User: A loop histidine stands out among the arginines at this site on a Rieske domain-containing protein from a Poribacteria bacterium.

Target: MSDYTTVTKTSAIREGRGKAFTINGRRIAIFNENGEFCAVDNTCPHALGSLGRGRIRNGIAVCPVHGYAYDTKTGECQTDPRLRVRTYPVIVEDEEIKVEVKSDA

Starting minibinder: GPLSPLEEEDRREDREFAREMMDWLREVLRDRPHLSEEDRRRIRRILRLMDRMPPNAVVEFVMTPEMIEFIAHLHRQ

Computed backbone of the complex, before any changes:
């Protein structure tokens, strides 16, 4: 459980939606789909949009800027196979979302 | 009844997402003269449908597998 950071409560991220957070110096988007939470880089590499302003359905997060879509389990871009985002481990304990972002040191 | 603060935020976010997607589709029509006529007709039909939808329905429509695939197709053109 090293490097897990408590980020927010599960109630702060509504079903089908995402929200961006700064965790250990990184901008990370966390999505809620059916009460399950996943975390990916917040910055969409195509046009630098915020994935946390997007939506999730069937494990795919869609950025509102030009509709780029990412598989939240693998990080792979579904709209351009040359692009990907990092994914981060997520656990939920006592209605708190915790994300592992390893320290640089 | 009146919307909670979270429901108000959700509706605002839906409006913004829908506006951004529709604006992008309009931009594609305007700025890509080499799109096939079939693609142009399909974009125009999609925009007409979206104009009659509330924002949350536009978001749901964009999130369908068919729309995600069509958006990917447009990016490859």
């Amino acid at each position: 459980m090293s490097d897990y950071t408590t980020v927010t409560k599960t109630s702060a991220i509504r079903e089908g939606r995402g929200k961006a957070f700064t965790i250990n110096g990184r901008r990370i988007a966390i999505f809620n789909e059916n009460g399950e939470f996943c975390a990916v880089d917040n910055t969409c590499p195509h046009a630098l949009g915020s994935l946390g302003r997007g939506r999730i359905r069937n494990g795919i997060a869609v950025c509102p800027v030009h509709g780029y879509a990412y598989d939240t389990k693998t990080g792979e871009c579904q709209t351009d196979p040359r692009l990907r985002v990092r994914t981060y481990p997520v656990i939920v304990e006592d209605e708190e979302i915790k994300v592992e972002v390893k320290s640089d040191a | 009844g009146p919307l909670s603060p979270l429901e108000e935020e959700d509706r605002r976010e839906d409006r913004e997402f829908a506006r951004e997607m529709m604006d992008w589709l309009r931009e594609v029509l305007r700025d890509r003269p080499h799109l096939s006529e079939e693609d142009r007709r399909r974009i125009r039909r999609i925009l007409r449908l979206m104009d009659r939808m509330p924002p949350n329905a536009v978001v749901e429509f964009v999130m369908t597998p068919e729309m995600i695939e069509f958006i990917a197709h447009l990016h490859r053109q």

How should I read the comparisons?

Model: Every structure and every change in binding is a computed prediction, with nothing measured. Each design alters the current lead, the best binder so far. Substituted residues are always the binder's, and the partners they touch are the target's.

User: Binder Glu60 forms a salt bridge with target Arg57, while Ile46 and Val58 make no lasting contact. Could Ile46→Ser, Val58→Ala and Glu60→Asp weaken the interaction?

Model: Unlikely; they should strengthen it, and this design becomes the current lead. The shorter Asp60 keeps the bridge and the other two stay off the target, so the contacts don't explain the gain.

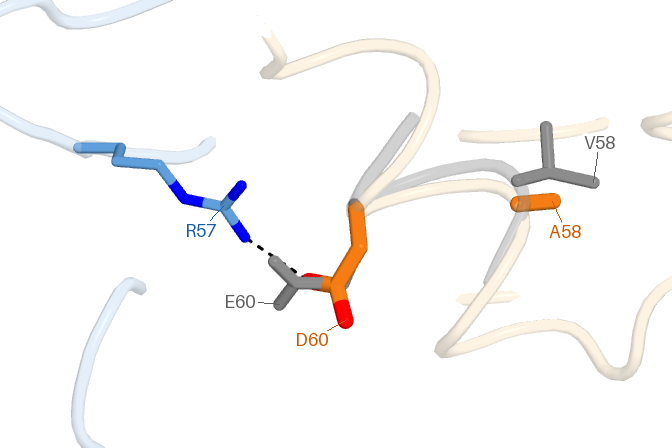
Glu60→Asp and Val58→Ala with target Arg57, showing old side chains in gray, new ones in orange and target residues in blue. Dashes in these pictures mark polar contacts in a single prediction; the text counts only contacts that most of the models share.

User: Glu20 pairs with target Arg53 and rests against Pro64. What is the expected effect of Glu20→Leu?

Model: Essentially none is expected, so the lead stands. Leucine keeps the proline contact, and binder Glu16 takes over Arg53, which may compensate.

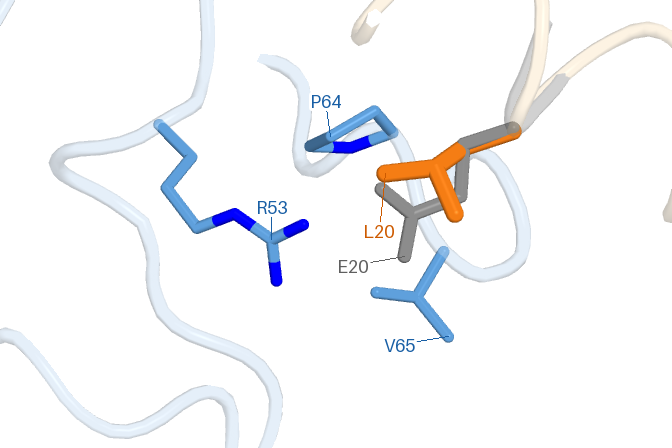
Glu20→Leu with target Arg53 and Pro64.

User: His75 hydrogen-bonds to the backbone of target His66 and lies against His66, Tyr68 and Thr79. Does His75→Leu make a weaker binder?

Model: Yes, it is predicted to be far weaker. Leucine retains only Tyr68. Its side chain cannot form hydrogen bonds, a likely reason for the loss.

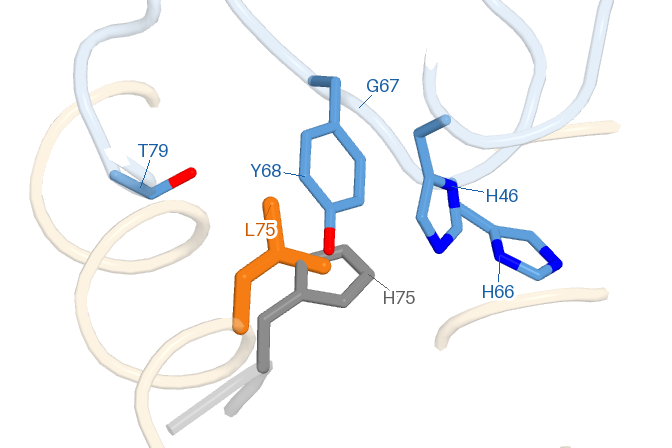
His75→Leu with target His66, Tyr68 and Thr79.

User: Asp14 bridges target Arg17 and Arg55. Would you tag Asp14→Thr as better, worse or a tie?

Model: Worse, by prediction. Threonine offers a hydrogen bond to Arg55, probably a poor replacement for a negative charge between arginines.

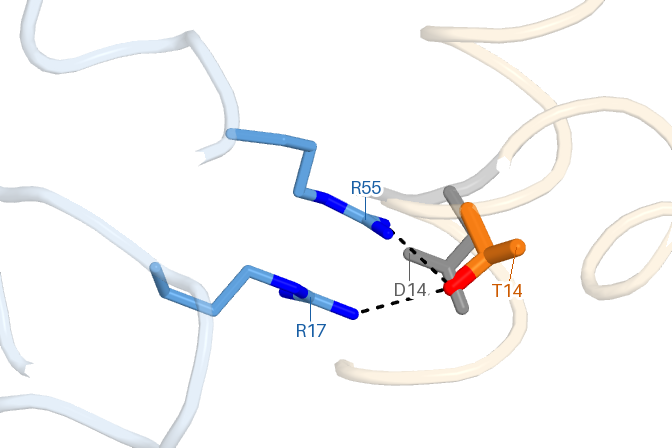
Asp14→Thr with target Arg17 and Arg55.

User: Met21 sits against target Pro64 and Gly67. Is Met21→Asp an improvement?

Model: No, a large predicted regression, with no reliable placement of the binder. Burying a charge against this loop may be too costly.

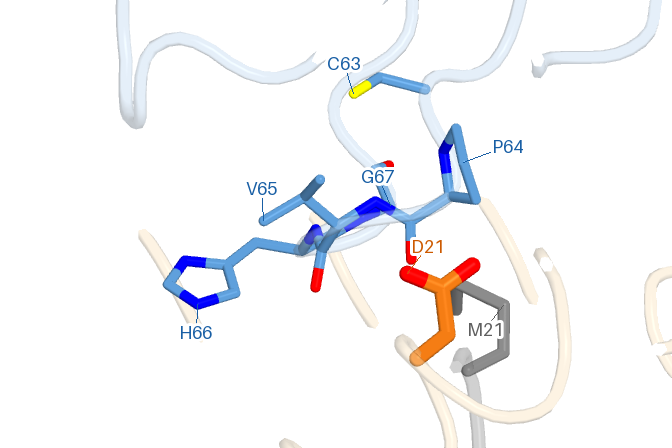
Met21→Asp laid onto the earlier design's pose, with target Pro64 and Gly67.

User: Asp10 pairs with target Arg14 and Arg17, Asp14 pairs with Arg17 and Arg55, and Ile68 meets Val62. Could Asp10→Ser, Asp14→Glu and Ile68→Asn weaken binding?

Model: Yes, they are expected to weaken it greatly. Ser10 hydrogen-bonds to Arg17 without salt bridges, Glu14 bridges only Arg17, and Asn68 grazes Val62. Lost charge pairing and nonpolar packing may both contribute.

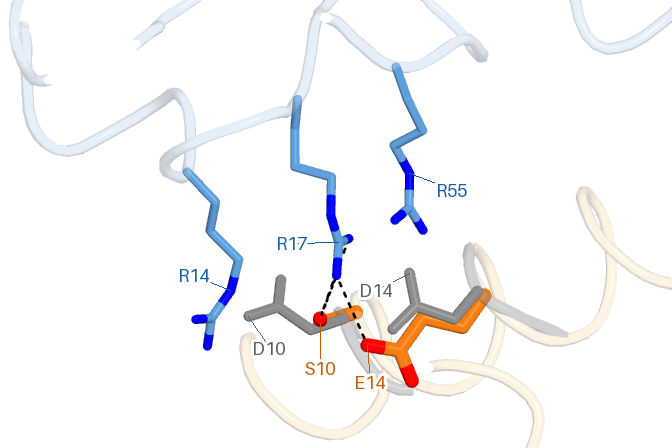
Asp10→Ser and Asp14→Glu with target Arg14, Arg17 and Arg55.

User: Val59 leans on target Arg55, Thr64 brushes Arg57, and Ile71 covers Gly67. What should Val59→Glu, Thr64→Ser and Ile71→Thr do?

Model: They are expected to diminish binding sharply. Glu59 adds a salt bridge to Arg55, Ser64 loses contact, and Thr71 stays on Gly67. The added bridge perhaps cannot repay the loss of nonpolar surface.

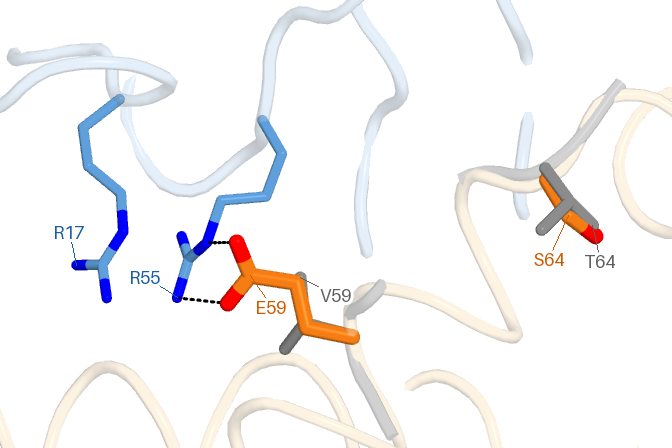
Val59→Glu and Thr64→Ser with target Arg17 and Arg55.

User: Trp24 rests on target His66, Asp10 holds Arg14 and Arg17, and Val59 meets Arg55. Do Asp10→Glu, Trp24→Lys and Val59→Gln make a weaker binder?

Model: Yes, far weaker in the prediction, which finds no dependable binding arrangement. Trading an aromatic ring for a positive charge near an arginine-rich surface is one possible cause.

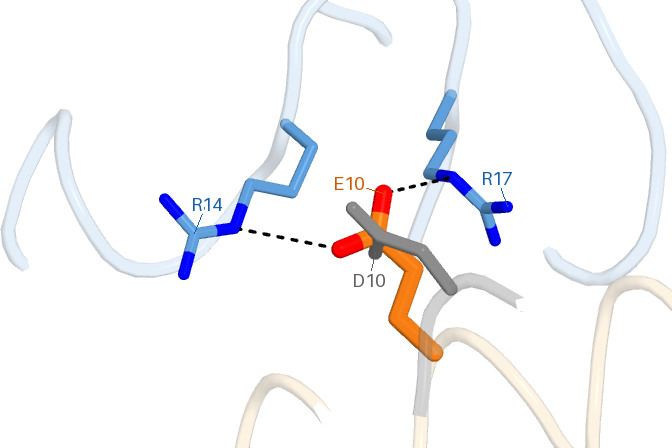
Asp10→Glu with target Arg14 and Arg17.

User: How would you tag Asp10→Glu alone, given the aspartate's bridges to target Arg14 and Arg17?

Model: A predicted tie, leaving the lead unchanged. Glutamate touches both arginines and bridges Arg14, which apparently suffices. The previous loss therefore probably involves Trp24→Lys, Val59→Gln or both.

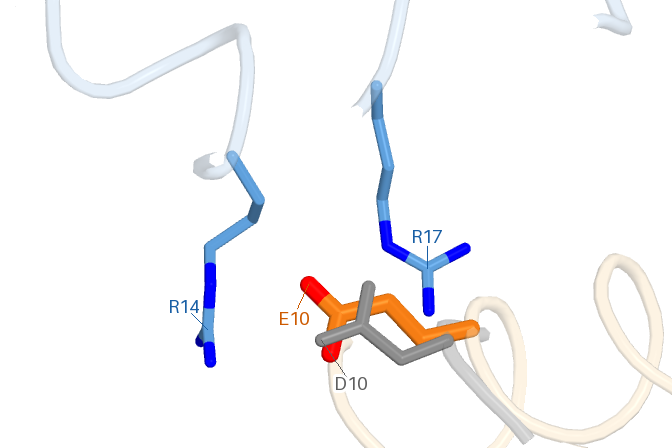
Asp10→Glu with target Arg14 and Arg17.

User: Glu20 contacts target Arg53 and Pro64, Met63 spans Arg55, Ile56, Arg57 and Val62, and Ile68 also meets Val62. Do Glu20→Gly, Met63→Phe and Ile68→Leu improve binding?

Model: No, a regression is predicted. Phe63 keeps the same partners, but Gly20 and Leu68 scarcely reach the target. Looser packing, or glycine's tendency to destabilize helices, could be responsible.

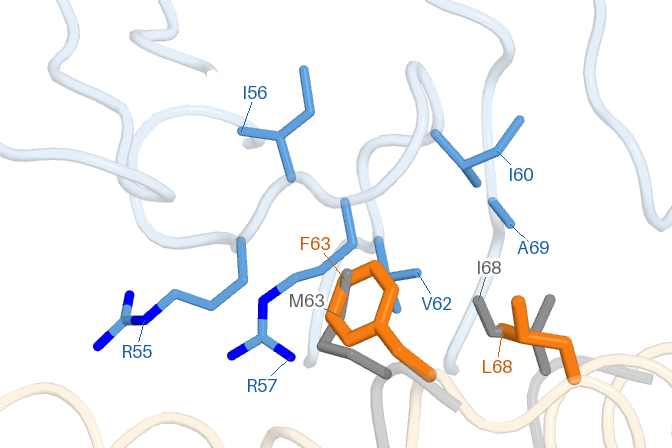
Met63→Phe and Ile68→Leu with target Arg55, Ile56, Arg57 and Val62.

User: With Glu20 on target Arg53 and Pro64, Trp24 on His66 and Ile71 on Gly67, could Glu20→Ala, Trp24→Phe and Ile71→Leu weaken the interaction?

Model: Yes, weakening is predicted. Phe24 still meets His66, but Ala20 and Leu71 only skim the same loop. Thinner coverage may matter, though no single substitution can be blamed.

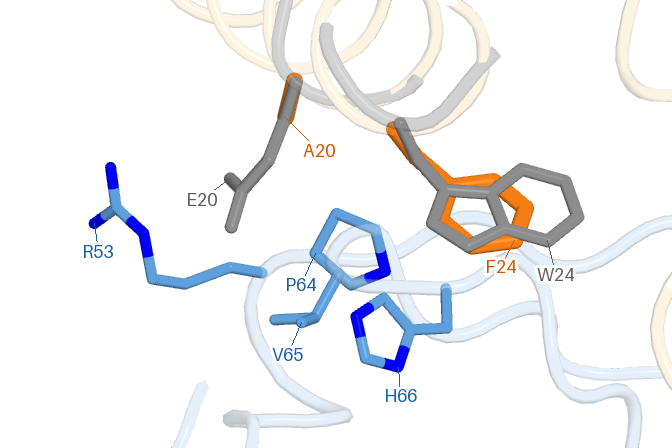
Glu20→Ala and Trp24→Phe with target Arg53, Pro64 and His66.

User: Leu6 just grazes target Arg14. What is the expected effect of Leu6→Phe?

Model: No appreciable effect is expected. The ring settles against Arg14, but that contact seems to add little.

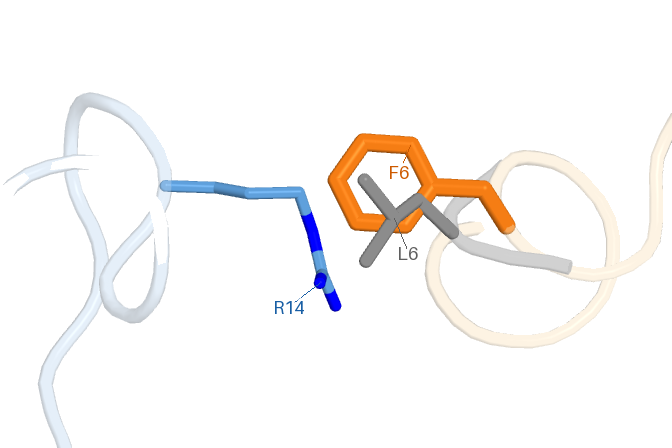
Leu6→Phe with target Arg14.

User: Ile71 covers target Gly67, Ala72 touches Thr79, and His75 bonds to the His66 backbone. Do Ile71→Leu, Ala72→Lys and His75→Met make a weaker binder?

Model: Yes, much weaker as modelled. Leu71 loses contact, Lys72 reaches Gln78 and Thr79, and Met75 lies against Gly67, Tyr68 and Thr79 without the hydrogen bond. This fits a need for histidine, without isolating it.

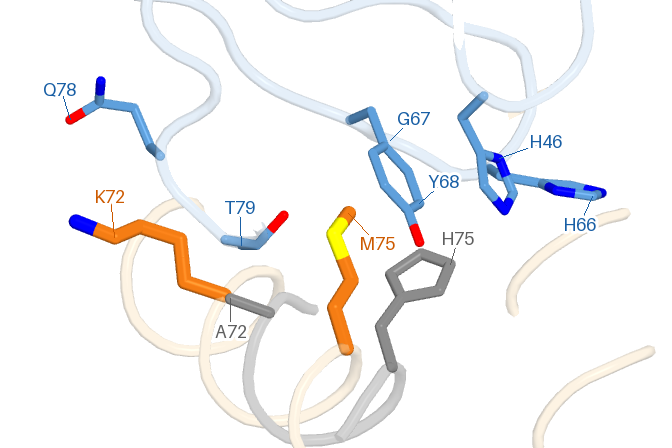
His75→Met and Ala72→Lys with target His66, Tyr68, Gln78 and Thr79.

User: Phe17 nestles against target Gly54, Arg55 and Pro64. Is Phe17→Tyr better, worse or a tie?

Model: Worse, as computed. Tyrosine keeps those partners, adds Cys63 and hydrogen-bonds to the Val62 backbone. Stripping water from its hydroxyl may cost more than the bond returns.

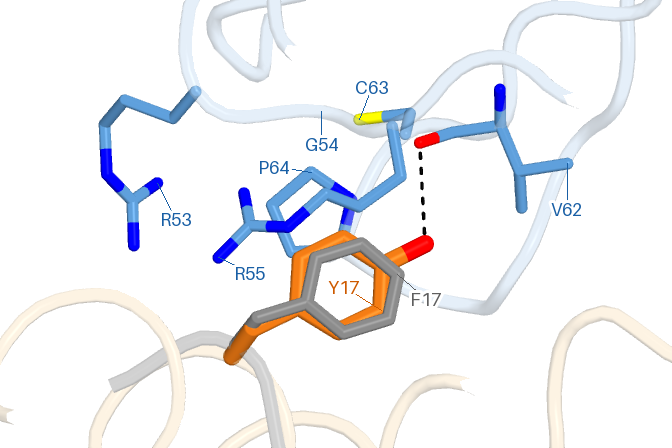
Phe17→Tyr with target Arg55, Val62, Cys63 and Pro64.

User: Does Glu20→Asp, shortening the side chain that meets target Arg53 and Pro64, improve binding?

Model: No; predicted binding is neither better nor worse. Aspartate preserves both contacts, and as with leucine, the position appears tolerant.

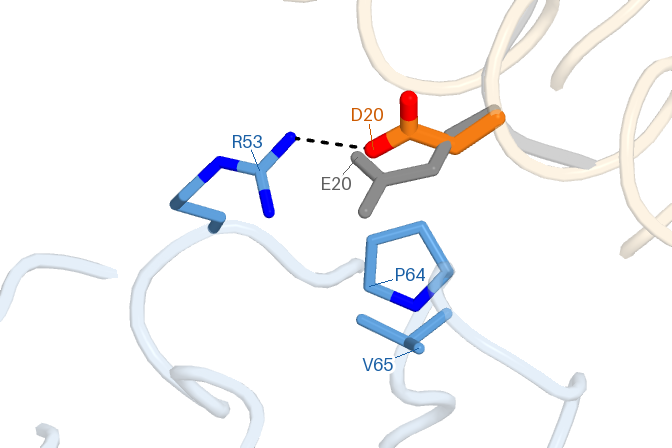
Glu20→Asp with target Arg53 and Pro64.

User: Could Leu6→Tyr, where leucine brushes target Arg14, weaken the interaction?

Model: Unlikely; it is expected to stay similar. Tyrosine also hardly reaches Arg14, suggesting a peripheral position.

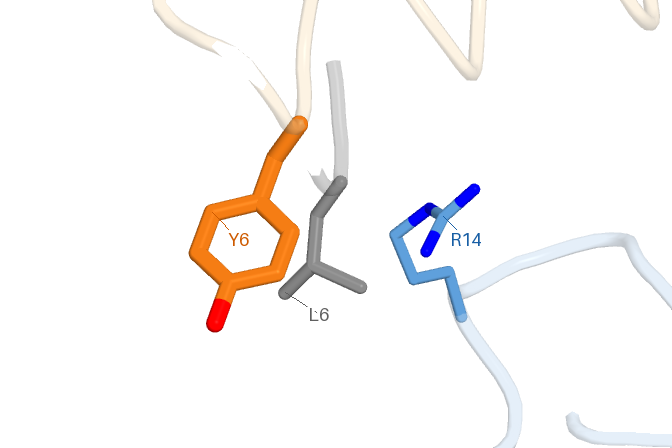
Leu6→Tyr with target Arg14.

User: What should Phe17→Asp do, removing the ring from target Gly54, Arg55 and Pro64?

Model: It is expected to diminish binding greatly. Asp17 keeps Pro64 and bridges Arg53, but leaves Gly54 and Arg55. As with tyrosine, polarity seems unwelcome here.

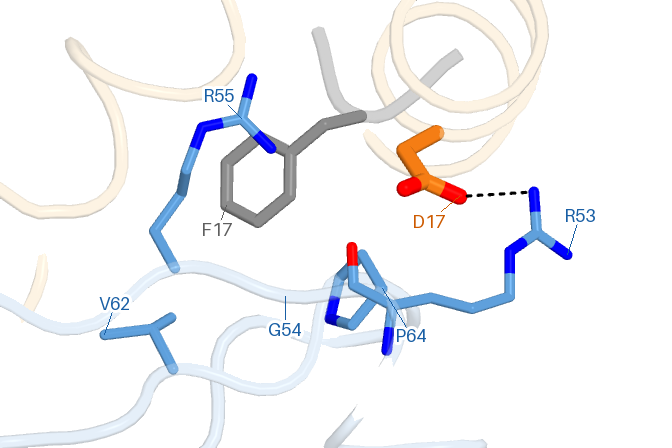
Phe17→Asp with target Arg53, Gly54, Arg55 and Pro64.

User: Does Phe17→Met, replacing the same ring beside target Gly54, Arg55 and Pro64, make a weaker binder?

Model: No, a stronger one is predicted, and it becomes the current lead. Met17 lies against Val62 and Pro64, where a flexible nonpolar chain may fit better. Binder Leu6 now rests on target Ala12 and Arg14, while binder Glu13 trades Arg17 and Arg55 for Arg53.

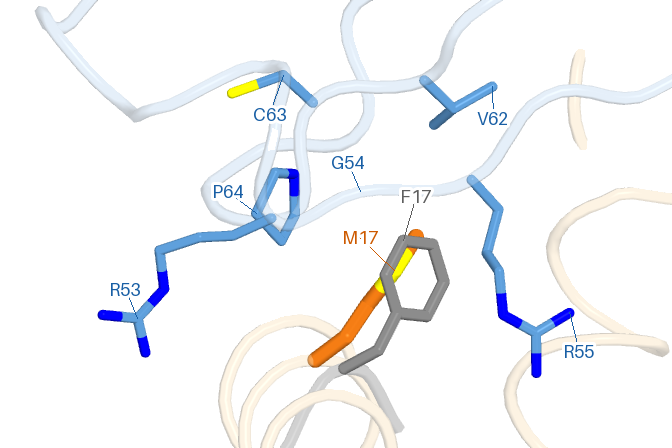
Phe17→Met with target Arg55, Val62 and Pro64.

User: Met17 now touches target Val62 and Pro64, Asp60 bridges Arg55, and Met63 spans Arg55 to Arg57 plus Val62. How would you tag Met17→Phe, Asp60→Leu and Met63→Gln together?

Model: Worse, by prediction. Phe17 regains Gly54 and Arg55, while Leu60 and Gln63 touch only Arg57. Undoing the favorable methionine probably contributes, as may the lost salt bridge and strand packing.

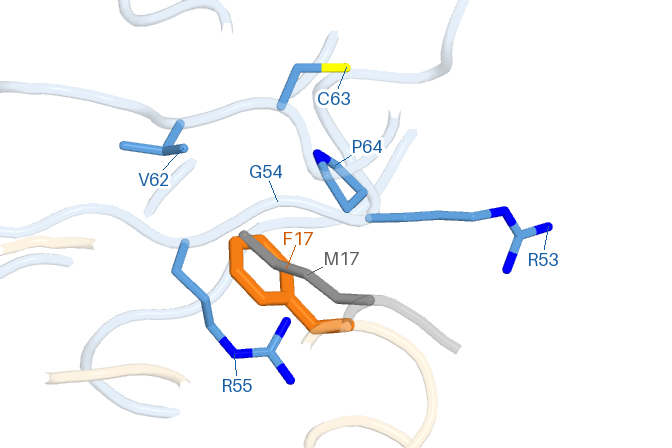
Met17→Phe with target Gly54, Arg55, Val62 and Pro64.

User: Which design is best overall?

Model: The one carrying Phe17→Met, Ile46→Ser, Val58→Ala and Glu60→Asp. It is predicted to bind far better than the start, with a confidently modelled interface.

Final sequence: GPLSPLEEEDRREDREMAREMMDWLREVLRDRPHLSEEDRRRIRRSLRLMDRMPPNAAVDFVMTPEMIEFIAHLHRQ

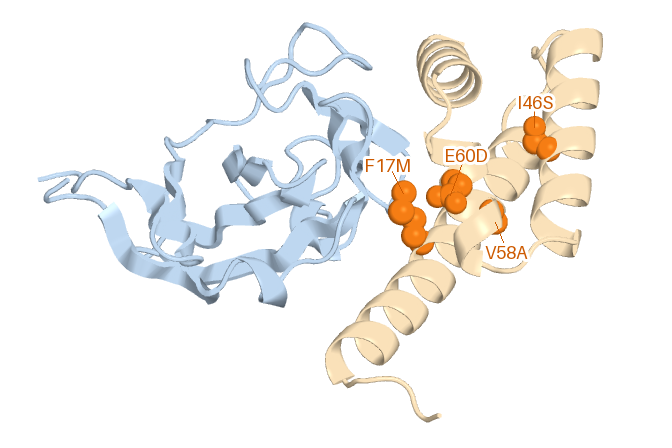
The final complex, with the target pale blue, the binder pale orange and side chains that differ from the start as orange spheres.

User: What does this target want from a binder?

Model: The predictions favor acidic side chains facing the arginines: binder Asp14 between target Arg17 and Arg55, either acid at position 10, and Asp60, whose contribution is never isolated.

They also favor nonpolar cover over the target stretch from Val62 to Gly67, especially from binder Met17 and Met21, with binder His75 hydrogen-bonding to the target His66 backbone. Binder Trp24, Val59, Met63, Ile68 and Ile71 look worth keeping, though that evidence comes from combined substitutions. Binder positions 6 and 20 tolerate each single substitution tried.

The changes to avoid are polar groups at binder position 17, an acid at 21, and removal of the Asp14 charge or the His75 hydrogen bond. An added salt bridge or hydrogen bond does not ensure better predicted binding, particularly where it replaces nonpolar packing.